Student: The target is CRISPR type III-B/RAMP module-associated protein Cmr5, from Bacillales.

Target sequence: MKLIQHHYAEKAYQHVMNAKTNEENFSNQYGQLCHRFASMILTNGLRLTITFFEAKSKKGNAYQQFVQDIKETLDIQGDWSASNRNYLIKSRQALSASVWLKRYAESILKVEQGAENVEDIQ

Starting minibinder: SDVSEETIKVEDYSVTLKRNGNKAELVISDRDGNEEEVMRLEGDLETKRIVLRLVAAEVAAELQ

Folding the sequences together gives this model.
Amino acid sequence: MKLIQHHYAEKAYQHVMNAKTNEENFSNQYGQLCHRFASMILTNGLRLTITFFEAKSKKGNAYQQFVQDIKETLDIQGDWSASNRNYLIKSRQALSASVWLKRYAESILKVEQGAENVEDIQ
Amino acid sequence: SDVSEETIKVEDYSVTLKRNGNKAELVISDRDGNEEEVMRLEGDLETKRIVLRLVAAEVAAELQ
């Protein structure tokens, strides 16, 4: 029996719980990325969203961890976007995963949507 | 006790949080007793209960 597909719920949980073990500043930033992920995909597409996070990544910061977590969740390696069909599949999977990331960010990390305008852009 | 179960019923299905010490898992069962392991959990009890409620809500949405 398989009533619903729980893969993304489990992966998002593992990643959010790992982020929670860090200091509050890190977990707050991670939670804000959880909230922004879906909207950035819808606005810029998955490829540009990942590229943006990679450009913001630094050793030990929330952007680096979030990109690593998303690539693991989506099984993204190499030139993962070479096929238009595969790119669309990964984009739908990313949006599905983003639902769980937002739920856990709000309920487990206690990070609310809207705080993203404050400090972590600059 | 180190062993506990909490269940949320959703129509003909049940979502159960099974805890044994530090180990925990969520399972979905139907009225015939067939089970599907959804995910393993860690963290404190409050966190596990949050996930139980979120999974039960998703089961309810899938059954519409």

Tutor: All structures and binding outcomes here are computed, not measured.

Student: The first step pairs E42→R with I50→L in the binder. Worth it?

Tutor: Probably not; binding is predicted to fall. E42, on strand 4, makes a backbone hydrogen bond to target Y13, while I50, on the helix, rests against target S107. The variant cannot be placed reliably on the target, and neither swap can be blamed alone.

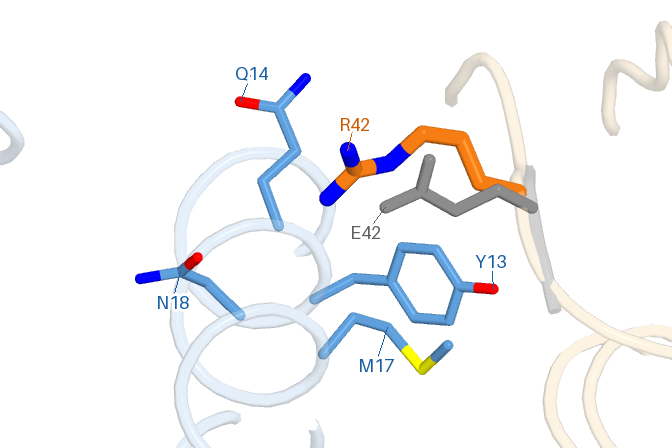
E42→R near target Y13, Q14, M17 and N18, with the old side chain gray, the new one orange and target residues blue. The close-ups each come from a single predicted structure, whose polar contacts are dashed; the description keeps to bonds found in a majority of the models.

Student: True or false: E36→M with E62→S binds less tightly than the running best.

Tutor: True, it is predicted to bind less tightly. E36, on strand 4, lies against target M1, while the helix residue E62 has no stable partner. Both swaps remove negative charge, but the new binding geometry is too uncertain to show whether that matters.

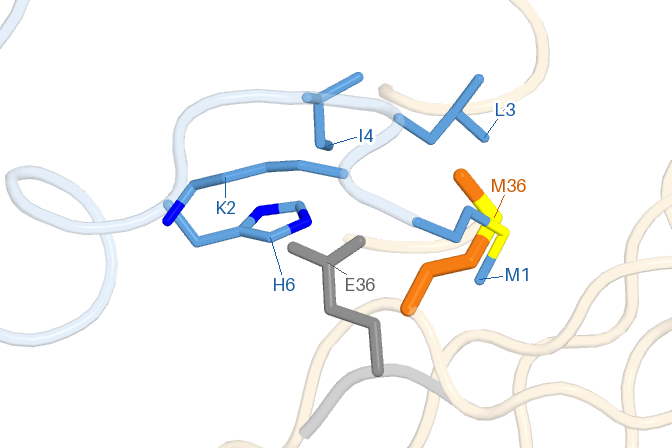
E36→M overlaid on the earlier pose, near target M1, K2, L3, I4 and H6.

Student: Would E25→T with R40→H be a step backward?

Tutor: No, a predicted step forward, and both swaps enter the running best. Position 25, on strand 3, has no lasting target contact either way. On strand 4, R40 only grazes target E10 and Y13, whereas H40 makes a backbone hydrogen bond to E10. Binder E62 also settles against target L3. The strand may sit better, though neither swap is tested alone.

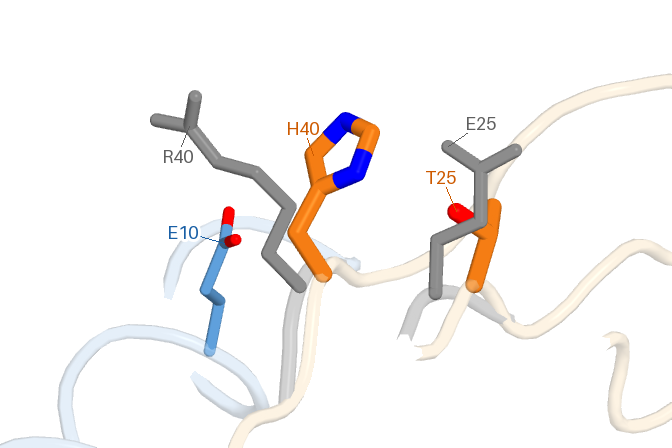
R40→H and E25→T, shown with target E10.

Student: Does V51→L with E58→D improve binding?

Tutor: No, a large regression is predicted, with no dependable pose. On the helix, V51 touches target Y13, while E58 lies against target I4 and W100 and forms a salt bridge with R103. Leucine may crowd its site, or the shorter aspartate may fall short of its partners.

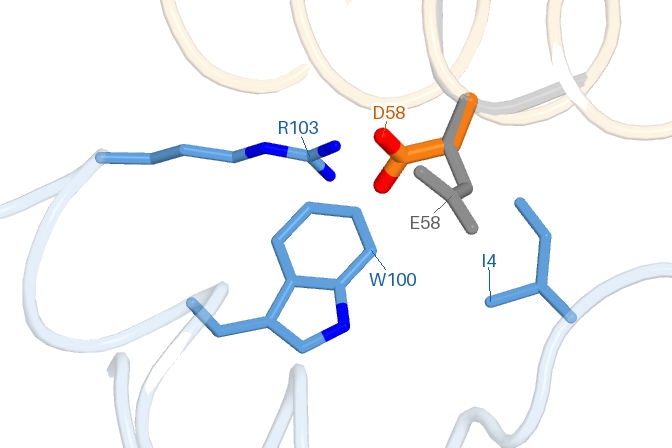
E58→D overlaid on the earlier pose, with target I4, W100 and R103.

Student: Is L54→K favourable or unfavourable?

Tutor: Strongly unfavourable in the prediction. L54, in the middle of the helix, nestles against target R103 and Y104. Lysine would trade a branched hydrophobic group for a positive charge beside an arginine, which may be why no convincing complex emerges.

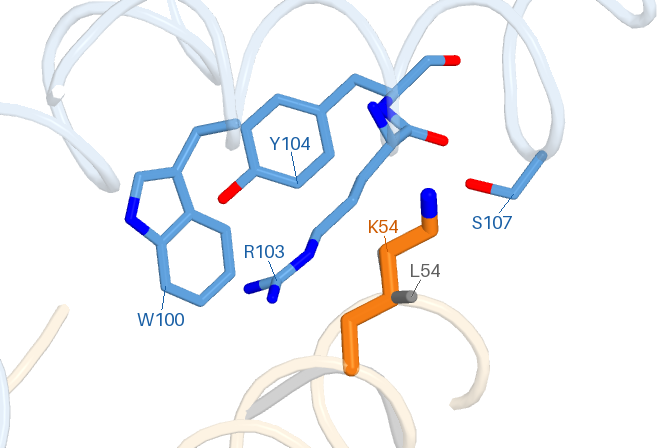
L54→K overlaid on the earlier pose, with target W100, R103, Y104 and S107.

Student: Is M39→H expected to keep, gain or lose binding?

Tutor: It is expected to lose a great deal. M39 reaches from strand 4 to target A9, E10 and Y13. A rigid, polar ring probably cannot follow that surface as flexible methionine does, and the variant's placement is uncertain.

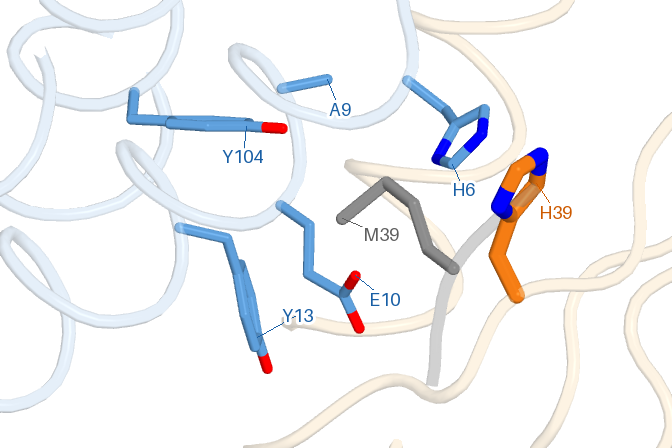
M39→H overlaid on the earlier pose, near target A9, E10 and Y13.

Student: I'm thinking about T47→H. Worth it?

Tutor: Probably, yes. A gain is predicted, and H47 joins the running best. On the helix, T47 meets target Y13, M17 and I108; histidine keeps these and reaches K20 too, suggesting that a larger side chain covers this patch better. Binder I50 gains target I108, although binder Y13, M39 and E58 lose touch with target L3, Y13 and I4, respectively.

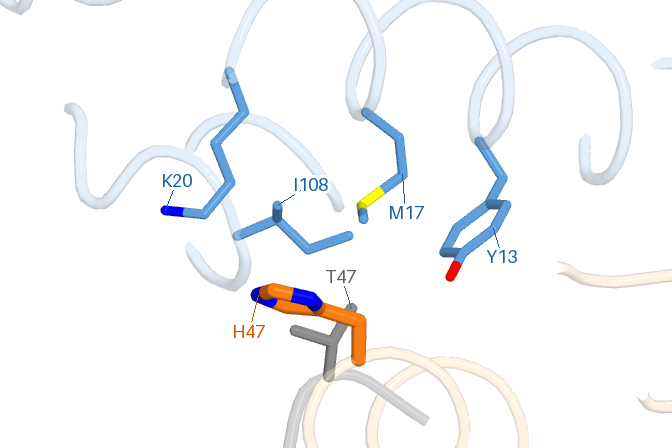
T47→H with target Y13, M17, K20 and I108.

Student: True or false: V51→R binds less tightly than the running best.

Tutor: True, far less tightly by prediction, and without a trustworthy pose. Valine offers target Y13 a compact hydrophobic surface. Arginine is probably too long and too polar for that spot.

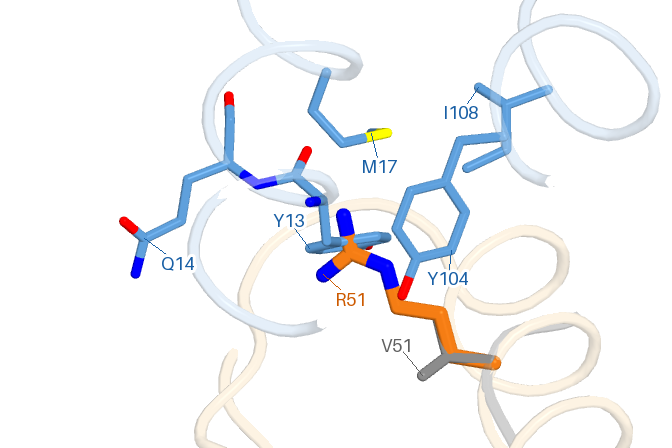
V51→R overlaid on the earlier pose, near target Y13, M17, Y104 and I108.

Student: Would M39→S with E62→H set the binder back?

Tutor: Yes, predicted binding worsens sharply. M39 now lies against target H6, A9 and E10, while E62 just brushes target M1. Losing methionine's nonpolar reach is a plausible cause, but the swaps come together and leave no clear bound structure.

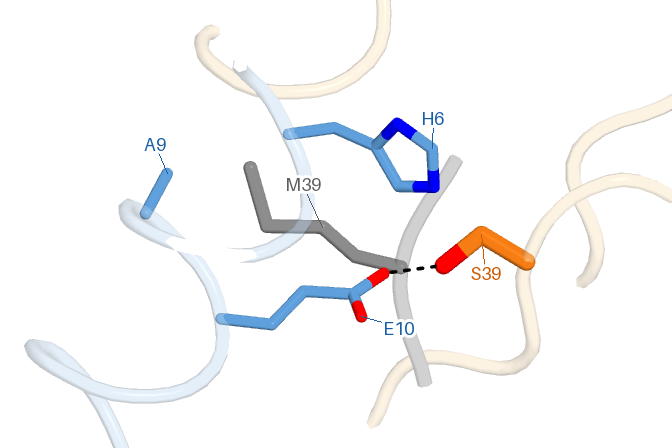
M39→S with target H6, A9 and E10.

Student: Does E36→Q represent an improvement?

Tutor: No, a large computed regression. In the running best, E36 has no consistent target contact, while Q36 rests against target K2. The swap removes a negative charge, but the contacts do not explain the loss.

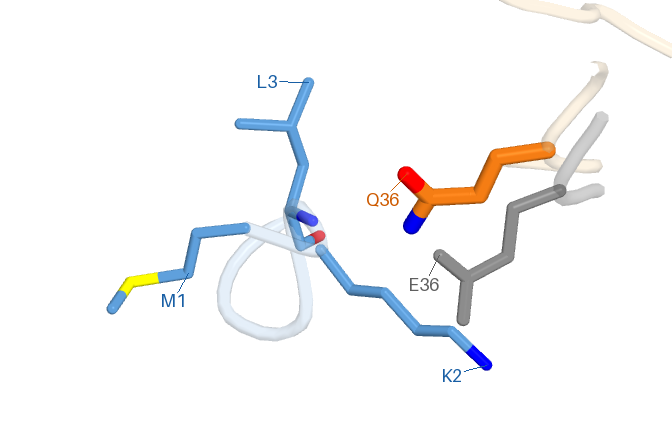
E36→Q with target M1, K2 and L3.

Student: State whether E36→D with V59→E is favourable or unfavourable.

Tutor: Very unfavourable, as modelled, with the pose unresolved. E36 has no regular target partner, and aspartate shortens it while keeping its charge. V59, on the helix, touches target M1, a hydrophobic neighbour that may suit glutamate poorly. Either swap could contribute.

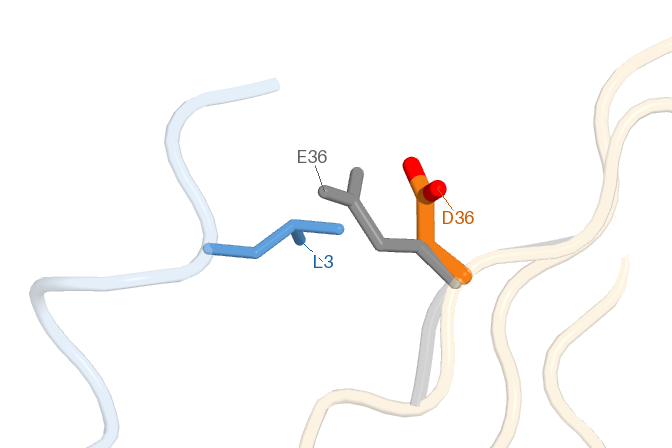
E36→D overlaid on the earlier pose, with target L3.

Student: Should I expect E42→K with V51→A to keep, gain or lose binding?

Tutor: Expect a heavy loss. Both original residues meet target Y13, E42 through a backbone hydrogen bond and V51 through packing. Alanine offers less surface to pack, but the variant has no reliable placement, and this step cannot separate the swaps.

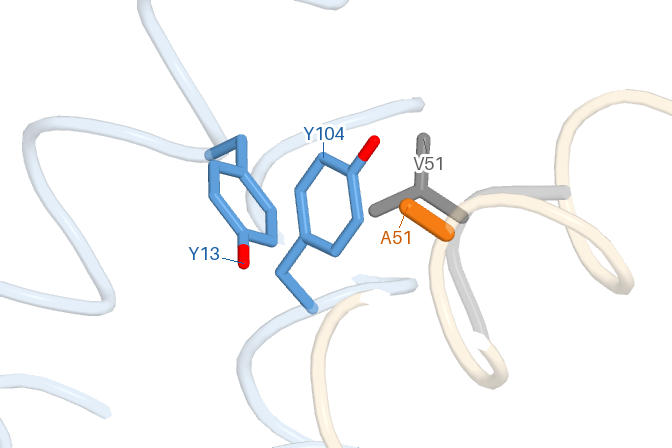
V51→A with target Y13 and Y104.

Student: How about A61→R? Is it worth making?

Tutor: Probably, yes. Binding is predicted to rise, so the running best takes R61. A61, near the helix's end, makes no sustained target contact, and arginine puts its charge close to target R103. Like charges ordinarily repel, so that contact leaves the gain unexplained.

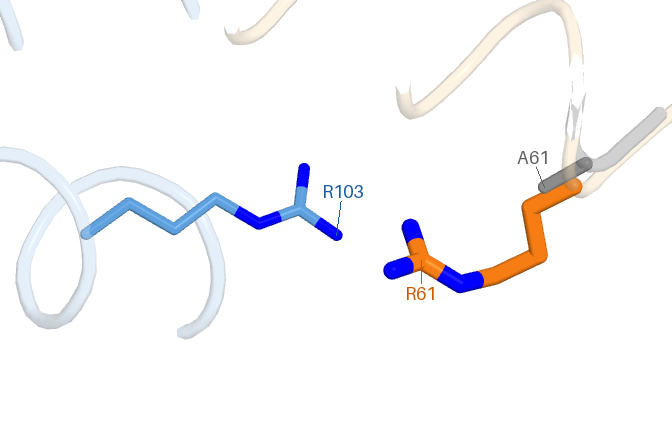
A61→R with target R103.

Student: True or false: V51→A on its own weakens binding.

Tutor: True, weaker binding is predicted. Alanine still touches target Y13, but without valine's branches it probably fills the space less well. A contact can survive a swap and yet be worth less.

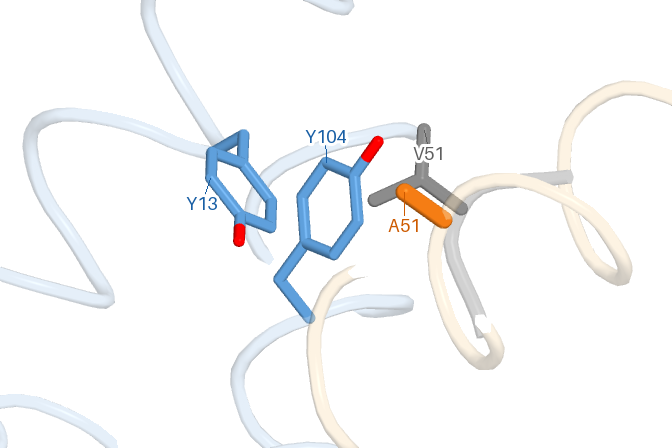
V51→A beside target Y13 and Y104.

Student: Would M39→N be a step backward?

Tutor: Yes, a long one in the prediction, with no settled pose. M39 here covers target A9 and E10. Asparagine is shorter and polar, which supports the inference that this site needs a long, nonpolar side chain.

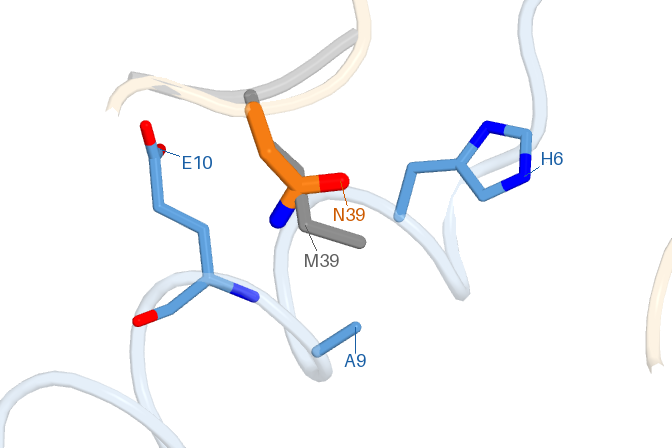
M39→N overlaid on the earlier pose, with target H6, A9 and E10.

Student: Does I28→V improve binding?

Tutor: No, predicted binding is about the same, and the running best keeps I28. From strand 3, isoleucine skims target M1 and H6, while valine leans on target L3. One modest contact seems to replace another.

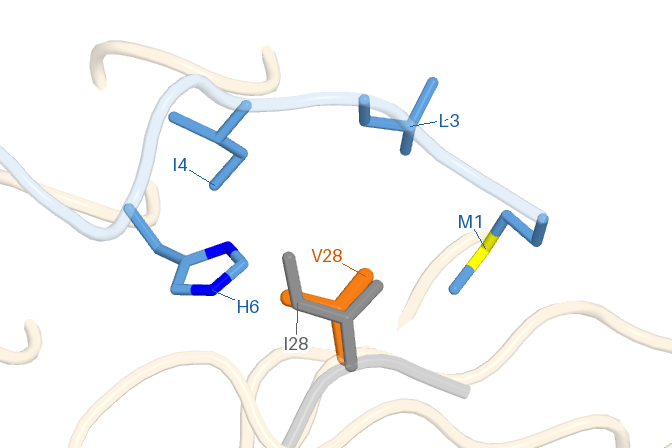
I28→V with target M1, L3, I4 and H6.

Student: Favourable or unfavourable: E62→P?

Tutor: Highly unfavourable, by prediction. E62 lightly touches target M1 and Q5, and proline holds no persistent contact. Such faint contacts hardly account for the drop. Proline lacks the backbone NH used in helical hydrogen bonds, so it may distort the end of the helix.

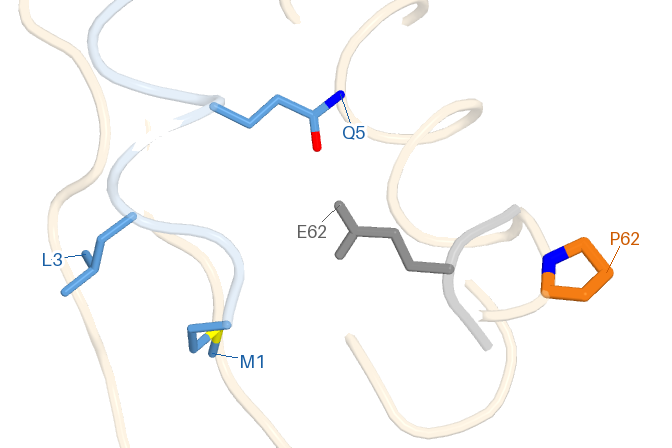
E62→P with target M1, L3 and Q5.

Student: Is E42→K with K48→F expected to keep, gain or lose binding?

Tutor: It is expected to gain, and both swaps are carried forward. K42 retains the backbone hydrogen bond to target Y13, and F48, on the helix, only grazes that tyrosine, as K48 does. Charge and hydrophobicity change nearby, but the contacts neither explain the gain nor single out a swap.

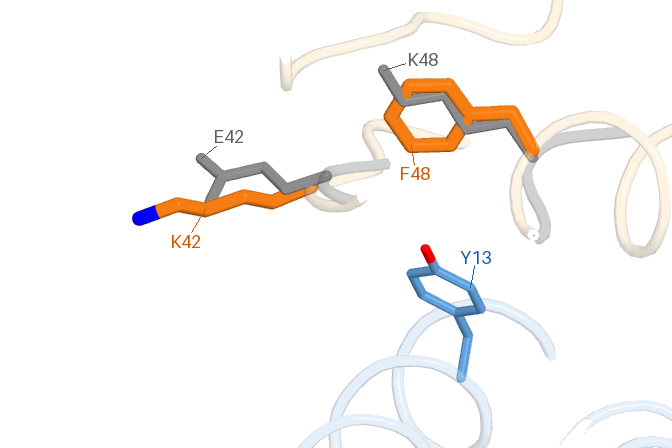
E42→K and K48→F with target Y13.

Student: Which design is best overall?

Tutor: The one carrying E25→T, R40→H, E42→K, T47→H, K48→F and A61→R. It is predicted to bind far better than the start, with a confidently modelled interface.

Its sequence: SDVSEETIKVEDYSVTLKRNGNKATLVISDRDGNEEEVMHLKGDLEHFRIVLRLVAAEVARELQ

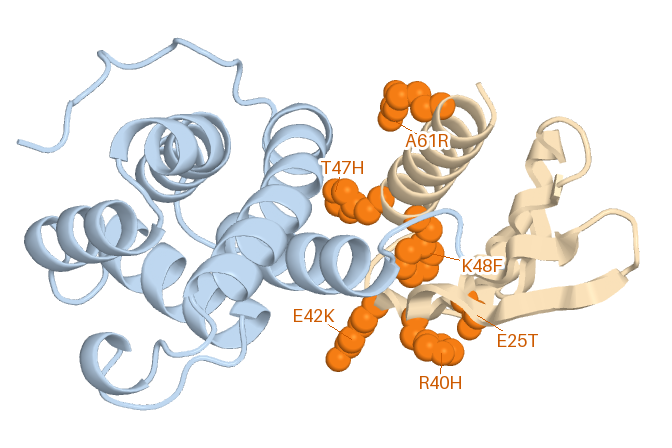
The final complex, with the target pale blue, the binder pale orange and side chains that differ from the start as orange spheres.

Student: What does this target want from a binder?

Tutor: The predictions favour a strand and a helix working together. On strand 4, V38 meets target H6, flexible, nonpolar M39 covers target A9 and E10, and L41 rests on target Y13. H40 and K42 add backbone hydrogen bonds to target E10 and Y13.

On the helix, they favour histidine over threonine at 47, against target M17, K20 and I108. A hydrophobic face follows: I50 on target S107 and I108, compact V51 on target Y13, L54 on target R103 and Y104, and V55 on target I4 and W100. E58 supplies a long acidic side chain for target R103, while binder Y13 and E62 hold the target's N-terminal loop.

The predictions argue against polar replacements at 39, shrinking or charging 51, lysine at 54 and proline at 62. They also favour glutamate at 36, arginine at 61 and K42 paired with F48, for reasons the contacts leave open.